User: The target is an HTH LytTR-type domain-containing protein from Porphyromonas, possibly just one domain of it: MVVYKKSCHKEYMIVDFYDQICCLLGDSHRVYIIYNDFTVRSLPLSIEIAQEITRKFYFERINYYTIINTRYFQRVKSCRMLELKNGMKFKVSRRKWHLFKE

The starting design is a 92-residue minibinder: MSKAEKLVEKMSEEEVEDLYLAAKMAYYAVKDSDNPKFFKKVKKLVEKALKEIEKYGVEELKEALEEKFGKEIAEKFDKMVEYLQEILKFLQ

Backbone model:
Amino acid sequence: MVVYKKSCHKEYMIVDFYDQICCLLGDSHRVYIIYNDFTVRSLPLSIEIAQEITRKFYFERINYYTIINTRYFQRVKSCRMLELKNGMKFKVSRRKWHLFKE
Amino acid sequence: MSKAEKLVEKMSEEEVEDLYLAAKMAYYAVKDSDNPKFFKKVKKLVEKALKEIEKYGVEELKEALEEKFGKEIAEKFDKMVEYLQEILKFLQ
């Protein structure tokens, strides 16, 4: 399946803000927001909290420590590798791989 | 020197802006979510954050932030506290 944008209700959303974020990296203590210009912000939120916060904006958690903005998805490669439009690359967990293969 | 002034002395503008952003993101997510596991985790986090803020004093922190960083940053701190309070109100 190819990742694509979904229709969403334009109610109370700050779409432009999330469109600038390419991925979030983190653990149970902090997440690092990586913007498309490679600037970084650090928030005291667990990656689990960040996952729910970003879910309605087409972000997908692809492994233990990585959430990507699927609008920045470019392609998949062998060995469960995913590349974003900004050239960042991540390993996709076996459980999530079905979302991106094909 | 107050506790609030000591804390703010170690802070940067960026840290206040990051906290404001985190609170804002959490607020809108809570309003749009129906996930009880998420609600439990966010409630715990927000309660801890507000307890820490109250420990230093909300007005004392705001005044120290305004003195060091100016009115714009102090207003972001106010907004952050409001978002945190609104989250708890929604989840109670």

How does it sit on the target?

Advisor: The model cannot place it with confidence. All structures and outcomes discussed here are computed, and none is measured. Each variant is compared with the parent, meaning the best design so far.

User: Would L21F, in the binder's second helix, be expected to raise or lower binding?

Advisor: Lower it, most likely. Neither leucine nor the larger, aromatic phenylalanine gives a reliable pose, so there are no contacts to explain the drop.

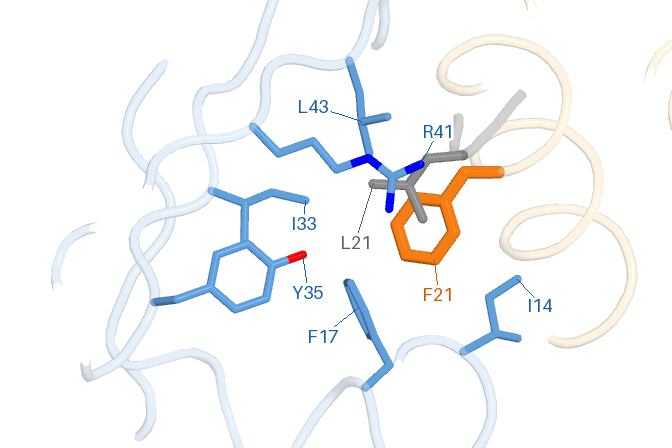
L21F with target residues including F17, R41 and L43; close-ups show the old side chain in gray, the new in orange and target residues in blue. Dashes in these pictures mark polar contacts in a single prediction; a bond that most other predictions lack is treated as absent in the text.

User: Is D32Y, further along that helix, predicted to favour or disfavour binding?

Advisor: It is predicted to disfavour binding. A small acidic side chain becomes a bulky neutral one, but the binder's placement is uncertain both before and after, leaving the cause open.

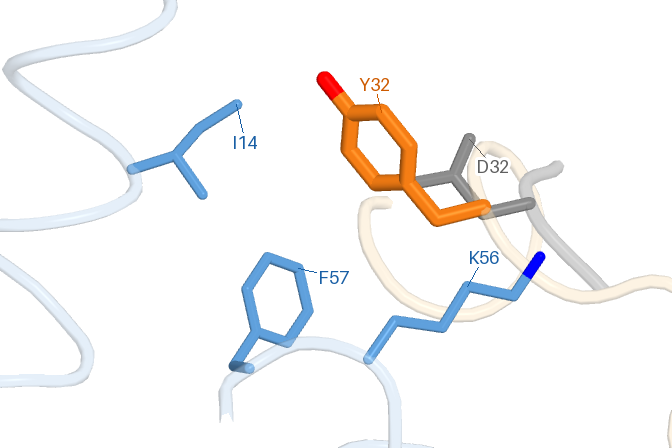
D32Y with target I14, K56 and F57.

User: Characterise the effect of K24Q, also in the second helix.

Advisor: Favourable: predicted binding improves, and this variant becomes the parent. The model now settles on a pose, although Q24 has no stable contact with the target. Removing the lysine's positive charge may help indirectly, but the contacts do not show how.

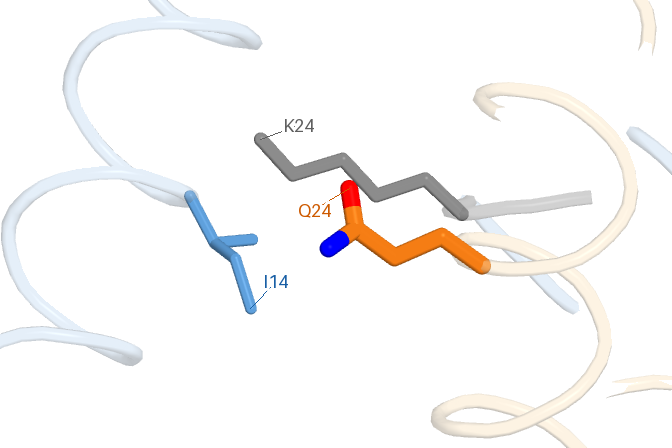
K24Q with target I14.

User: Is D18N, earlier in the same helix, predicted to raise or lower binding?

Advisor: Raise it, most likely, and by a lot. D18 forms a salt bridge with R41 on a target strand. The neutral N18 hydrogen-bonds to that arginine and to the backbone of target S42, and lies against target R41 and L43. Unlike aspartate, asparagine can donate hydrogen bonds as well as accept them, which may suit an exposed strand.

Binder E17 and L21 lose their contacts with R41, while binder L19 gains target P44 and binder A22 gains target L43. D18N joins K24Q in the parent.

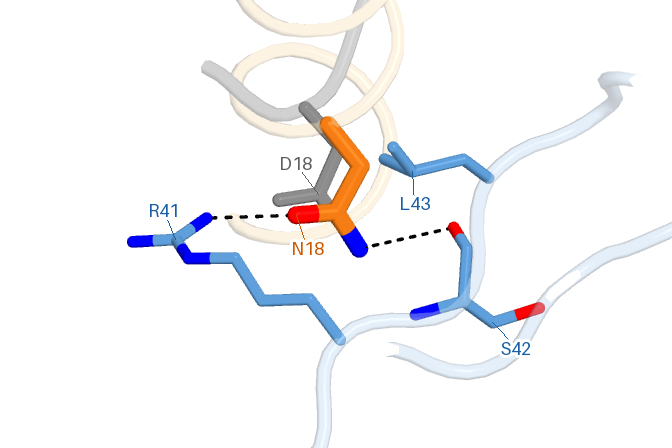
D18N with target R41, S42 and L43.

User: Comment on whether F38L, in the binder's third helix, is expected to favour or disfavour binding.

Advisor: It strongly disfavours binding in the prediction. F38 rests on I49, E52 and I53 of a target helix, whereas leucine keeps only E52. The pose shifts: binder L21 picks up target R41, but binder M25 leaves target Y18 and binder K41 leaves target E48. Leucine is hydrophobic too, so the ring's shape and reach seem to matter.

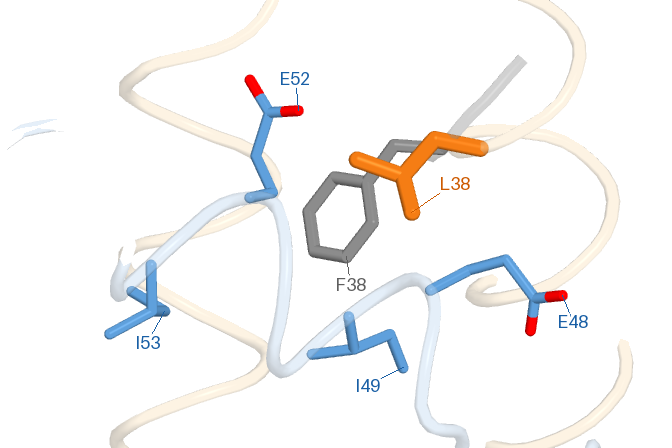
F38L with target E48, I49, E52 and I53.

User: How would you characterise L21N?

Advisor: Very unfavourable: predicted binding suffers badly. In the parent, L21 leans on target F17, and with asparagine there the model no longer finds a dependable pose. A polar amide is probably a poor replacement for leucine against that ring.

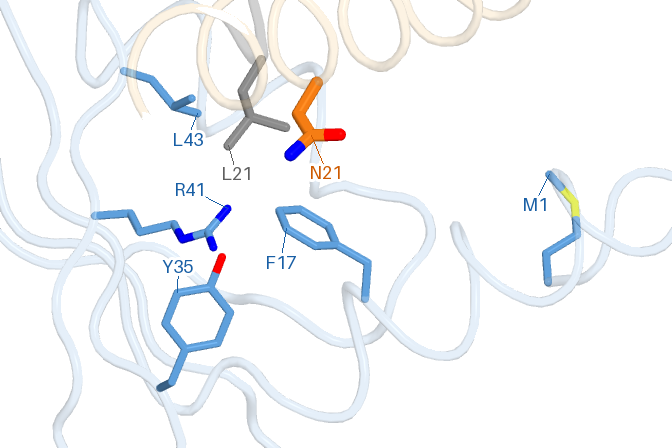
L21N with target residues including F17, R41 and L43.

User: Relative to the parent, would A26L in the second helix be expected to raise or lower binding?

Advisor: Raise it, most likely. Alanine only grazes target I53, while leucine reaches both I53 and the target's loop residue L45, plausibly filling a hydrophobic gap between them. The gain comes even though binder S33 loses its hydrogen bond and packing with target E52, and binder K41 loses target E48. The parent now carries K24Q, D18N and A26L.

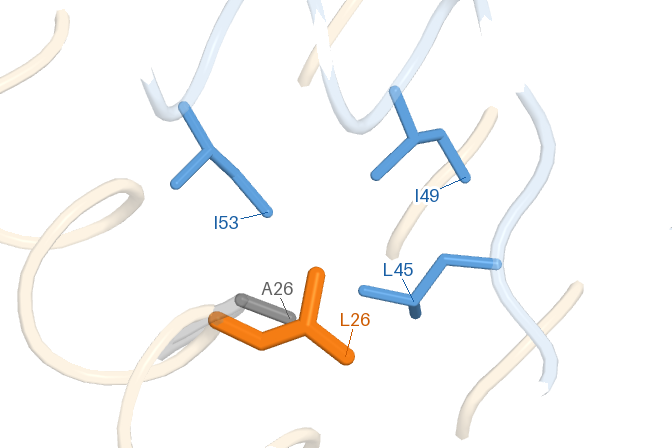
A26L with target L45, I49 and I53.

User: Is F38S predicted to favour or disfavour binding?

Advisor: It disfavours binding, according to the model. The small, polar serine gives up target I49 and I53 and only brushes E52. Binder F39 moves onto target E52 and binder L21 onto target L43, but binder N18 stops packing against target R41 and binder D32 against target K56. The new contacts apparently cannot replace the ring.

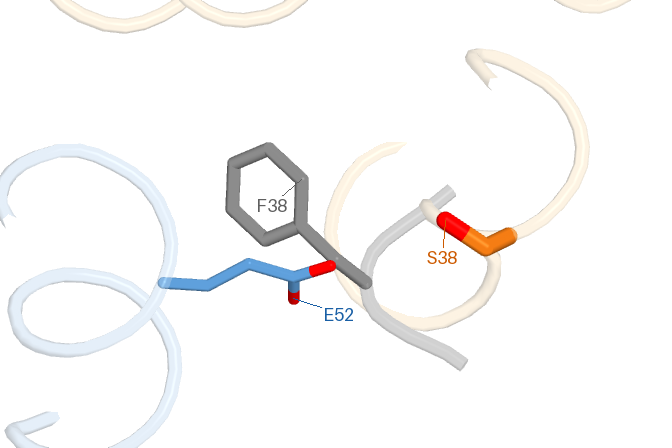
F38S with target E52, the old binder laid onto the new pose.

User: Characterise the effect of M25V, in the second helix.

Advisor: Unfavourable: binding is expected to suffer. The long, flexible methionine touches target F17, Y18, I33, L43 and I53, tying together helix and strand residues. Valine retains only I53, and binder D32 also loses its packing with target K56. A short, branched side chain probably cannot span this hydrophobic patch.

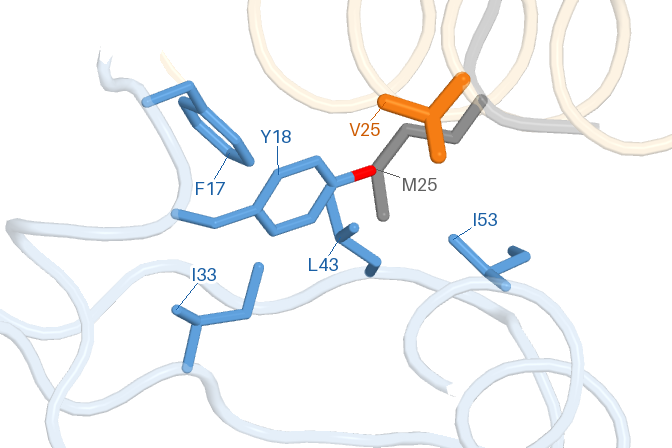
M25V with target F17, Y18, I33, L43 and I53.

User: Would A22R, in that helix too, be expected to raise or lower binding?

Advisor: Neither; it would likely leave predicted binding about the same, so the parent keeps alanine. A22 sits against target L43 and L45. Arginine lies along target P44 and L45 and hydrogen-bonds to the P44 backbone. The binder's own L45 gains contact with target L45, but binder L26 loses target L45 and I53. The gains and losses may simply cancel.

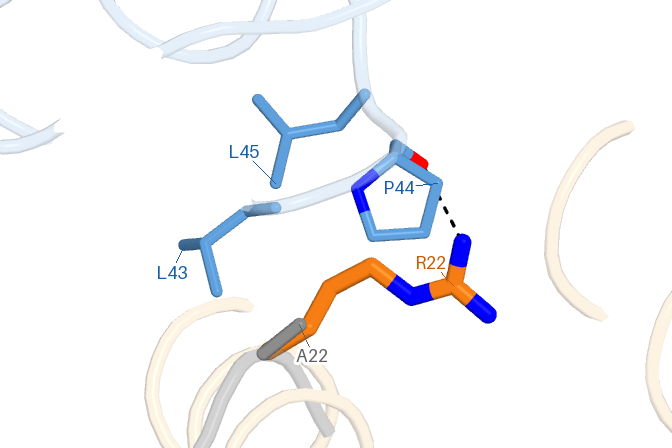
A22R with target L43, P44 and L45.

User: Comment on whether F38Y is expected to favour or disfavour binding.

Advisor: It is computed to disfavour binding. Tyrosine adds only a hydroxyl, yet it leaves target I49, E52 and I53 for target R55, and the pose moves. Binder L21 gains target L43, while binder L19 and D32 lose their packing with target P44 and K56, respectively. Taken with leucine and serine, this suggests the site prefers a ring with no polar tip.

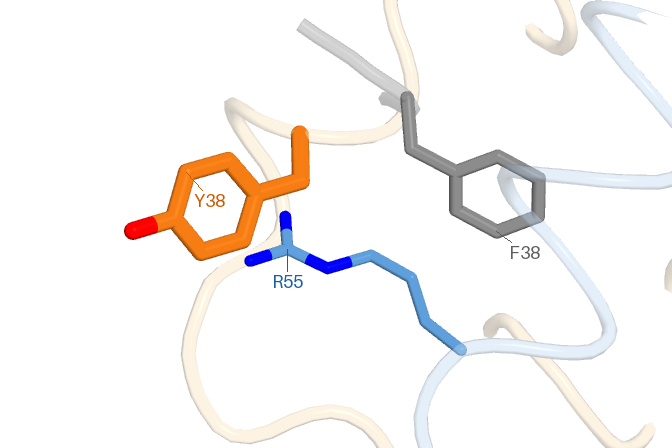
F38Y with target R55, the old binder laid onto the new pose.

User: What is the effect of L26Y?

Advisor: Highly unfavourable: predicted binding falls sharply. Leucine nestles against target L45 and I53, but with tyrosine the binder has no reliable placement. The large, rigid ring may not fit the space that leucine occupies.

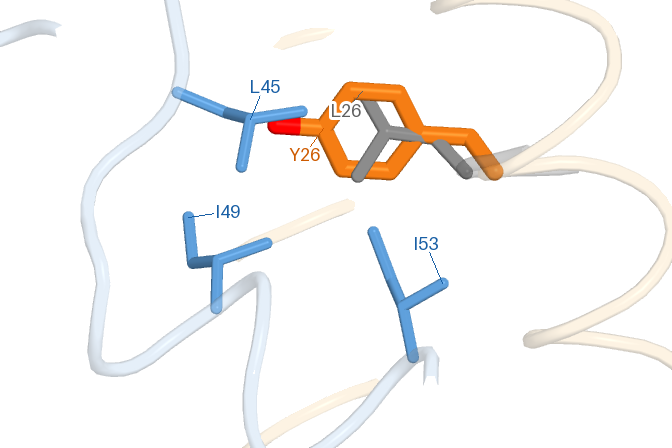
L26Y with target L45, I49 and I53.

User: And is L26N predicted to raise or lower binding?

Advisor: Lower it, most likely, and steeply, with the pose again uncertain. Asparagine is close to leucine in size but polar, a poor match for target L45 and I53. Alongside alanine and tyrosine, it suggests that this position needs both moderate bulk and a nonpolar surface.

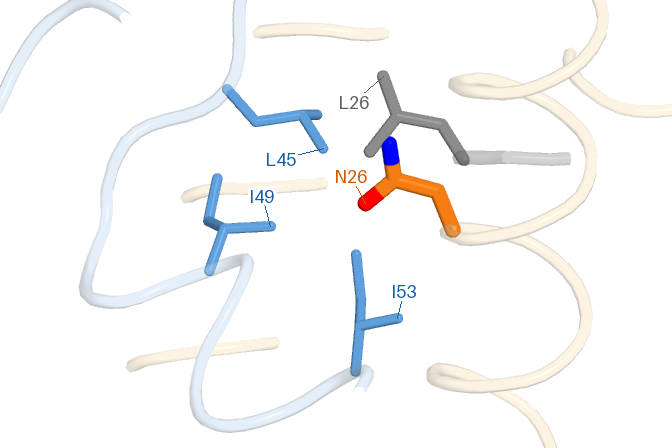
L26N with target L45, I49 and I53.

User: Is A29S, a turn further along the helix, expected to favour or disfavour binding?

Advisor: It does neither in the prediction, and the parent stays as it is. Alanine and serine both rest on target I53. Serine is still small, and its hydroxyl appears to be tolerated without adding anything.

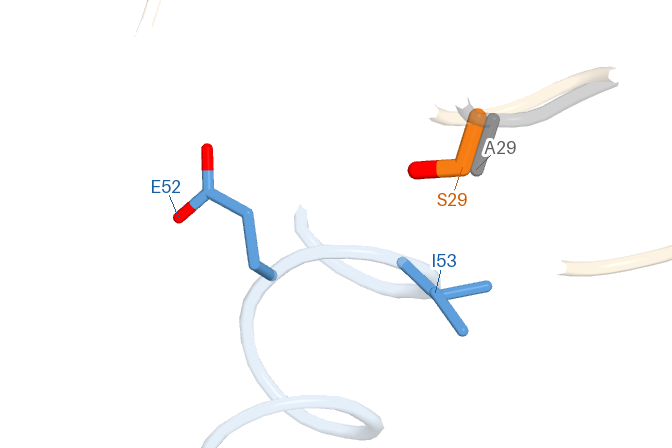
A29S with target E52 and I53.

User: Characterise the effect of A22L.

Advisor: Strongly unfavourable: modelled binding drops a long way. Leucine keeps alanine's contacts with target L43 and L45 and adds P44, while binder L26 loses target L45. Size alone is not the explanation, since arginine is tolerated and also disrupts L26's contacts. Perhaps leucine's branching crowds the target loop where a slender arginine can bend away, but the contacts do not settle it.

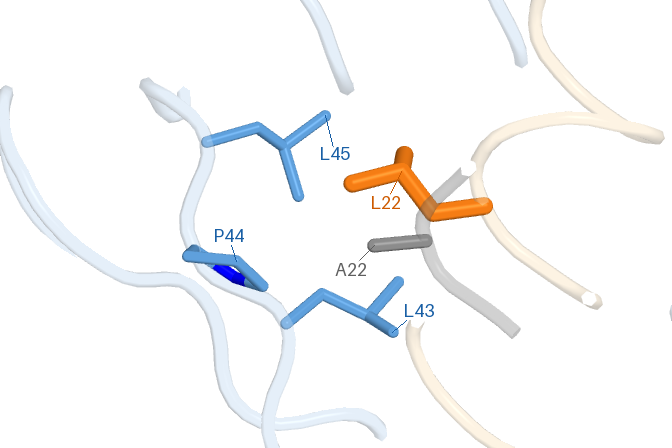
A22L with target L43, P44 and L45.

User: Would L45T, in the binder's third helix, be expected to raise or lower binding?

Advisor: Lower it, most likely. The binder's L45 only skims target P44, L45 and I49, and threonine keeps just a faint touch on I49. Such light contacts explain little. Threonine is more polar and less suited to a helix, so part of the cost may lie within the binder.

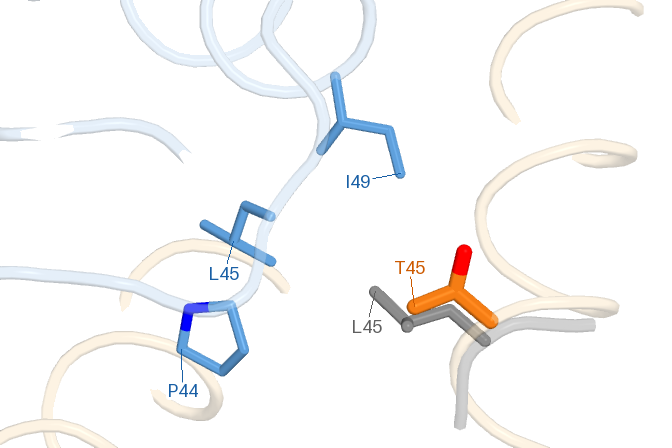
Binder L45T with target P44, L45 and I49.

User: On the current parent, is L21F expected to favour or disfavour binding?

Advisor: It is predicted to disfavour binding, as it does on the starting design. Leucine touches only target F17, whereas phenylalanine also reaches target I33, R41 and L43. However, binder M25 loses target F17. The ring may be intruding on space that methionine uses, so a wider set of contacts need not mean a better fit.

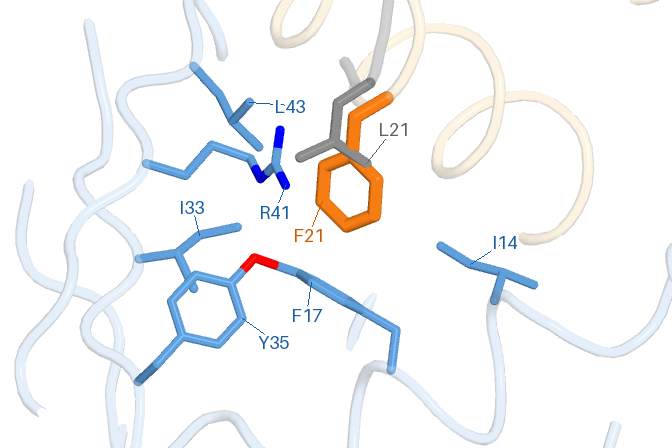
L21F with target residues including F17, I33, R41 and L43.

User: Which design is best overall?

Advisor: The one carrying D18N, K24Q and A26L. It is predicted to bind far better than the start, with a confidently modelled interface: MSKAEKLVEKMSEEEVENLYLAAQMLYYAVKDSDNPKFFKKVKKLVEKALKEIEKYGVEELKEALEEKFGKEIAEKFDKMVEYLQEILKFLQ

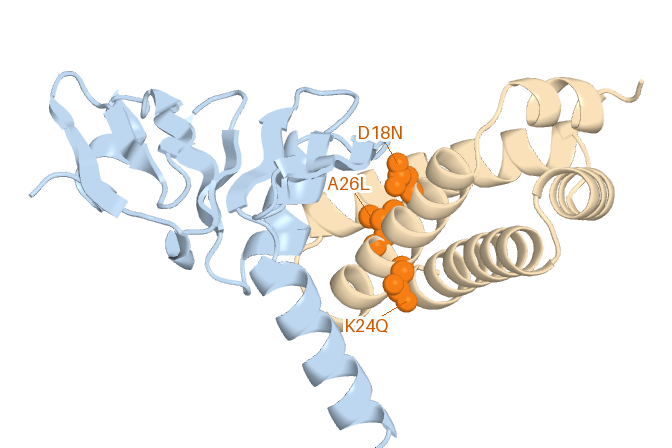
The final complex, with the target in pale blue, the binder in pale orange and side chains that differ from the start as orange spheres.

User: What does this target want from a binder?

Advisor: The predictions favour a hydrophobic face, mostly on the binder's second helix, with polar contacts at its edges. At the centre, they favour a long, flexible M25 spanning target F17, Y18, I33, L43 and I53. Beside it belong medium-sized nonpolar side chains: L21 against target F17, and L26 against target L45 and I53. From the third helix, phenylalanine is the preferred residue at 38, covering target I49, E52 and I53.

At one edge, asparagine is preferred to aspartate at binder position 18, where it hydrogen-bonds to target R41 and the S42 backbone. At the other, binder D32 forms a salt bridge with target K56, and binder N35 hydrogen-bonds to target E52, though N35 is untested. Alanine suffices at binder positions 22 and 29, with arginine and serine, respectively, doing about as well. Glutamine is preferred to lysine at 24, without any steady contact.

The predictions argue against asparagine or aromatic bulk at binder positions 21 and 26, leucine at 22, valine at 25, tyrosine at 32, threonine at 45, and leucine, serine or tyrosine at 38. They favour side chains that fit the target's hydrophobic patch while leaving their neighbours room to pack.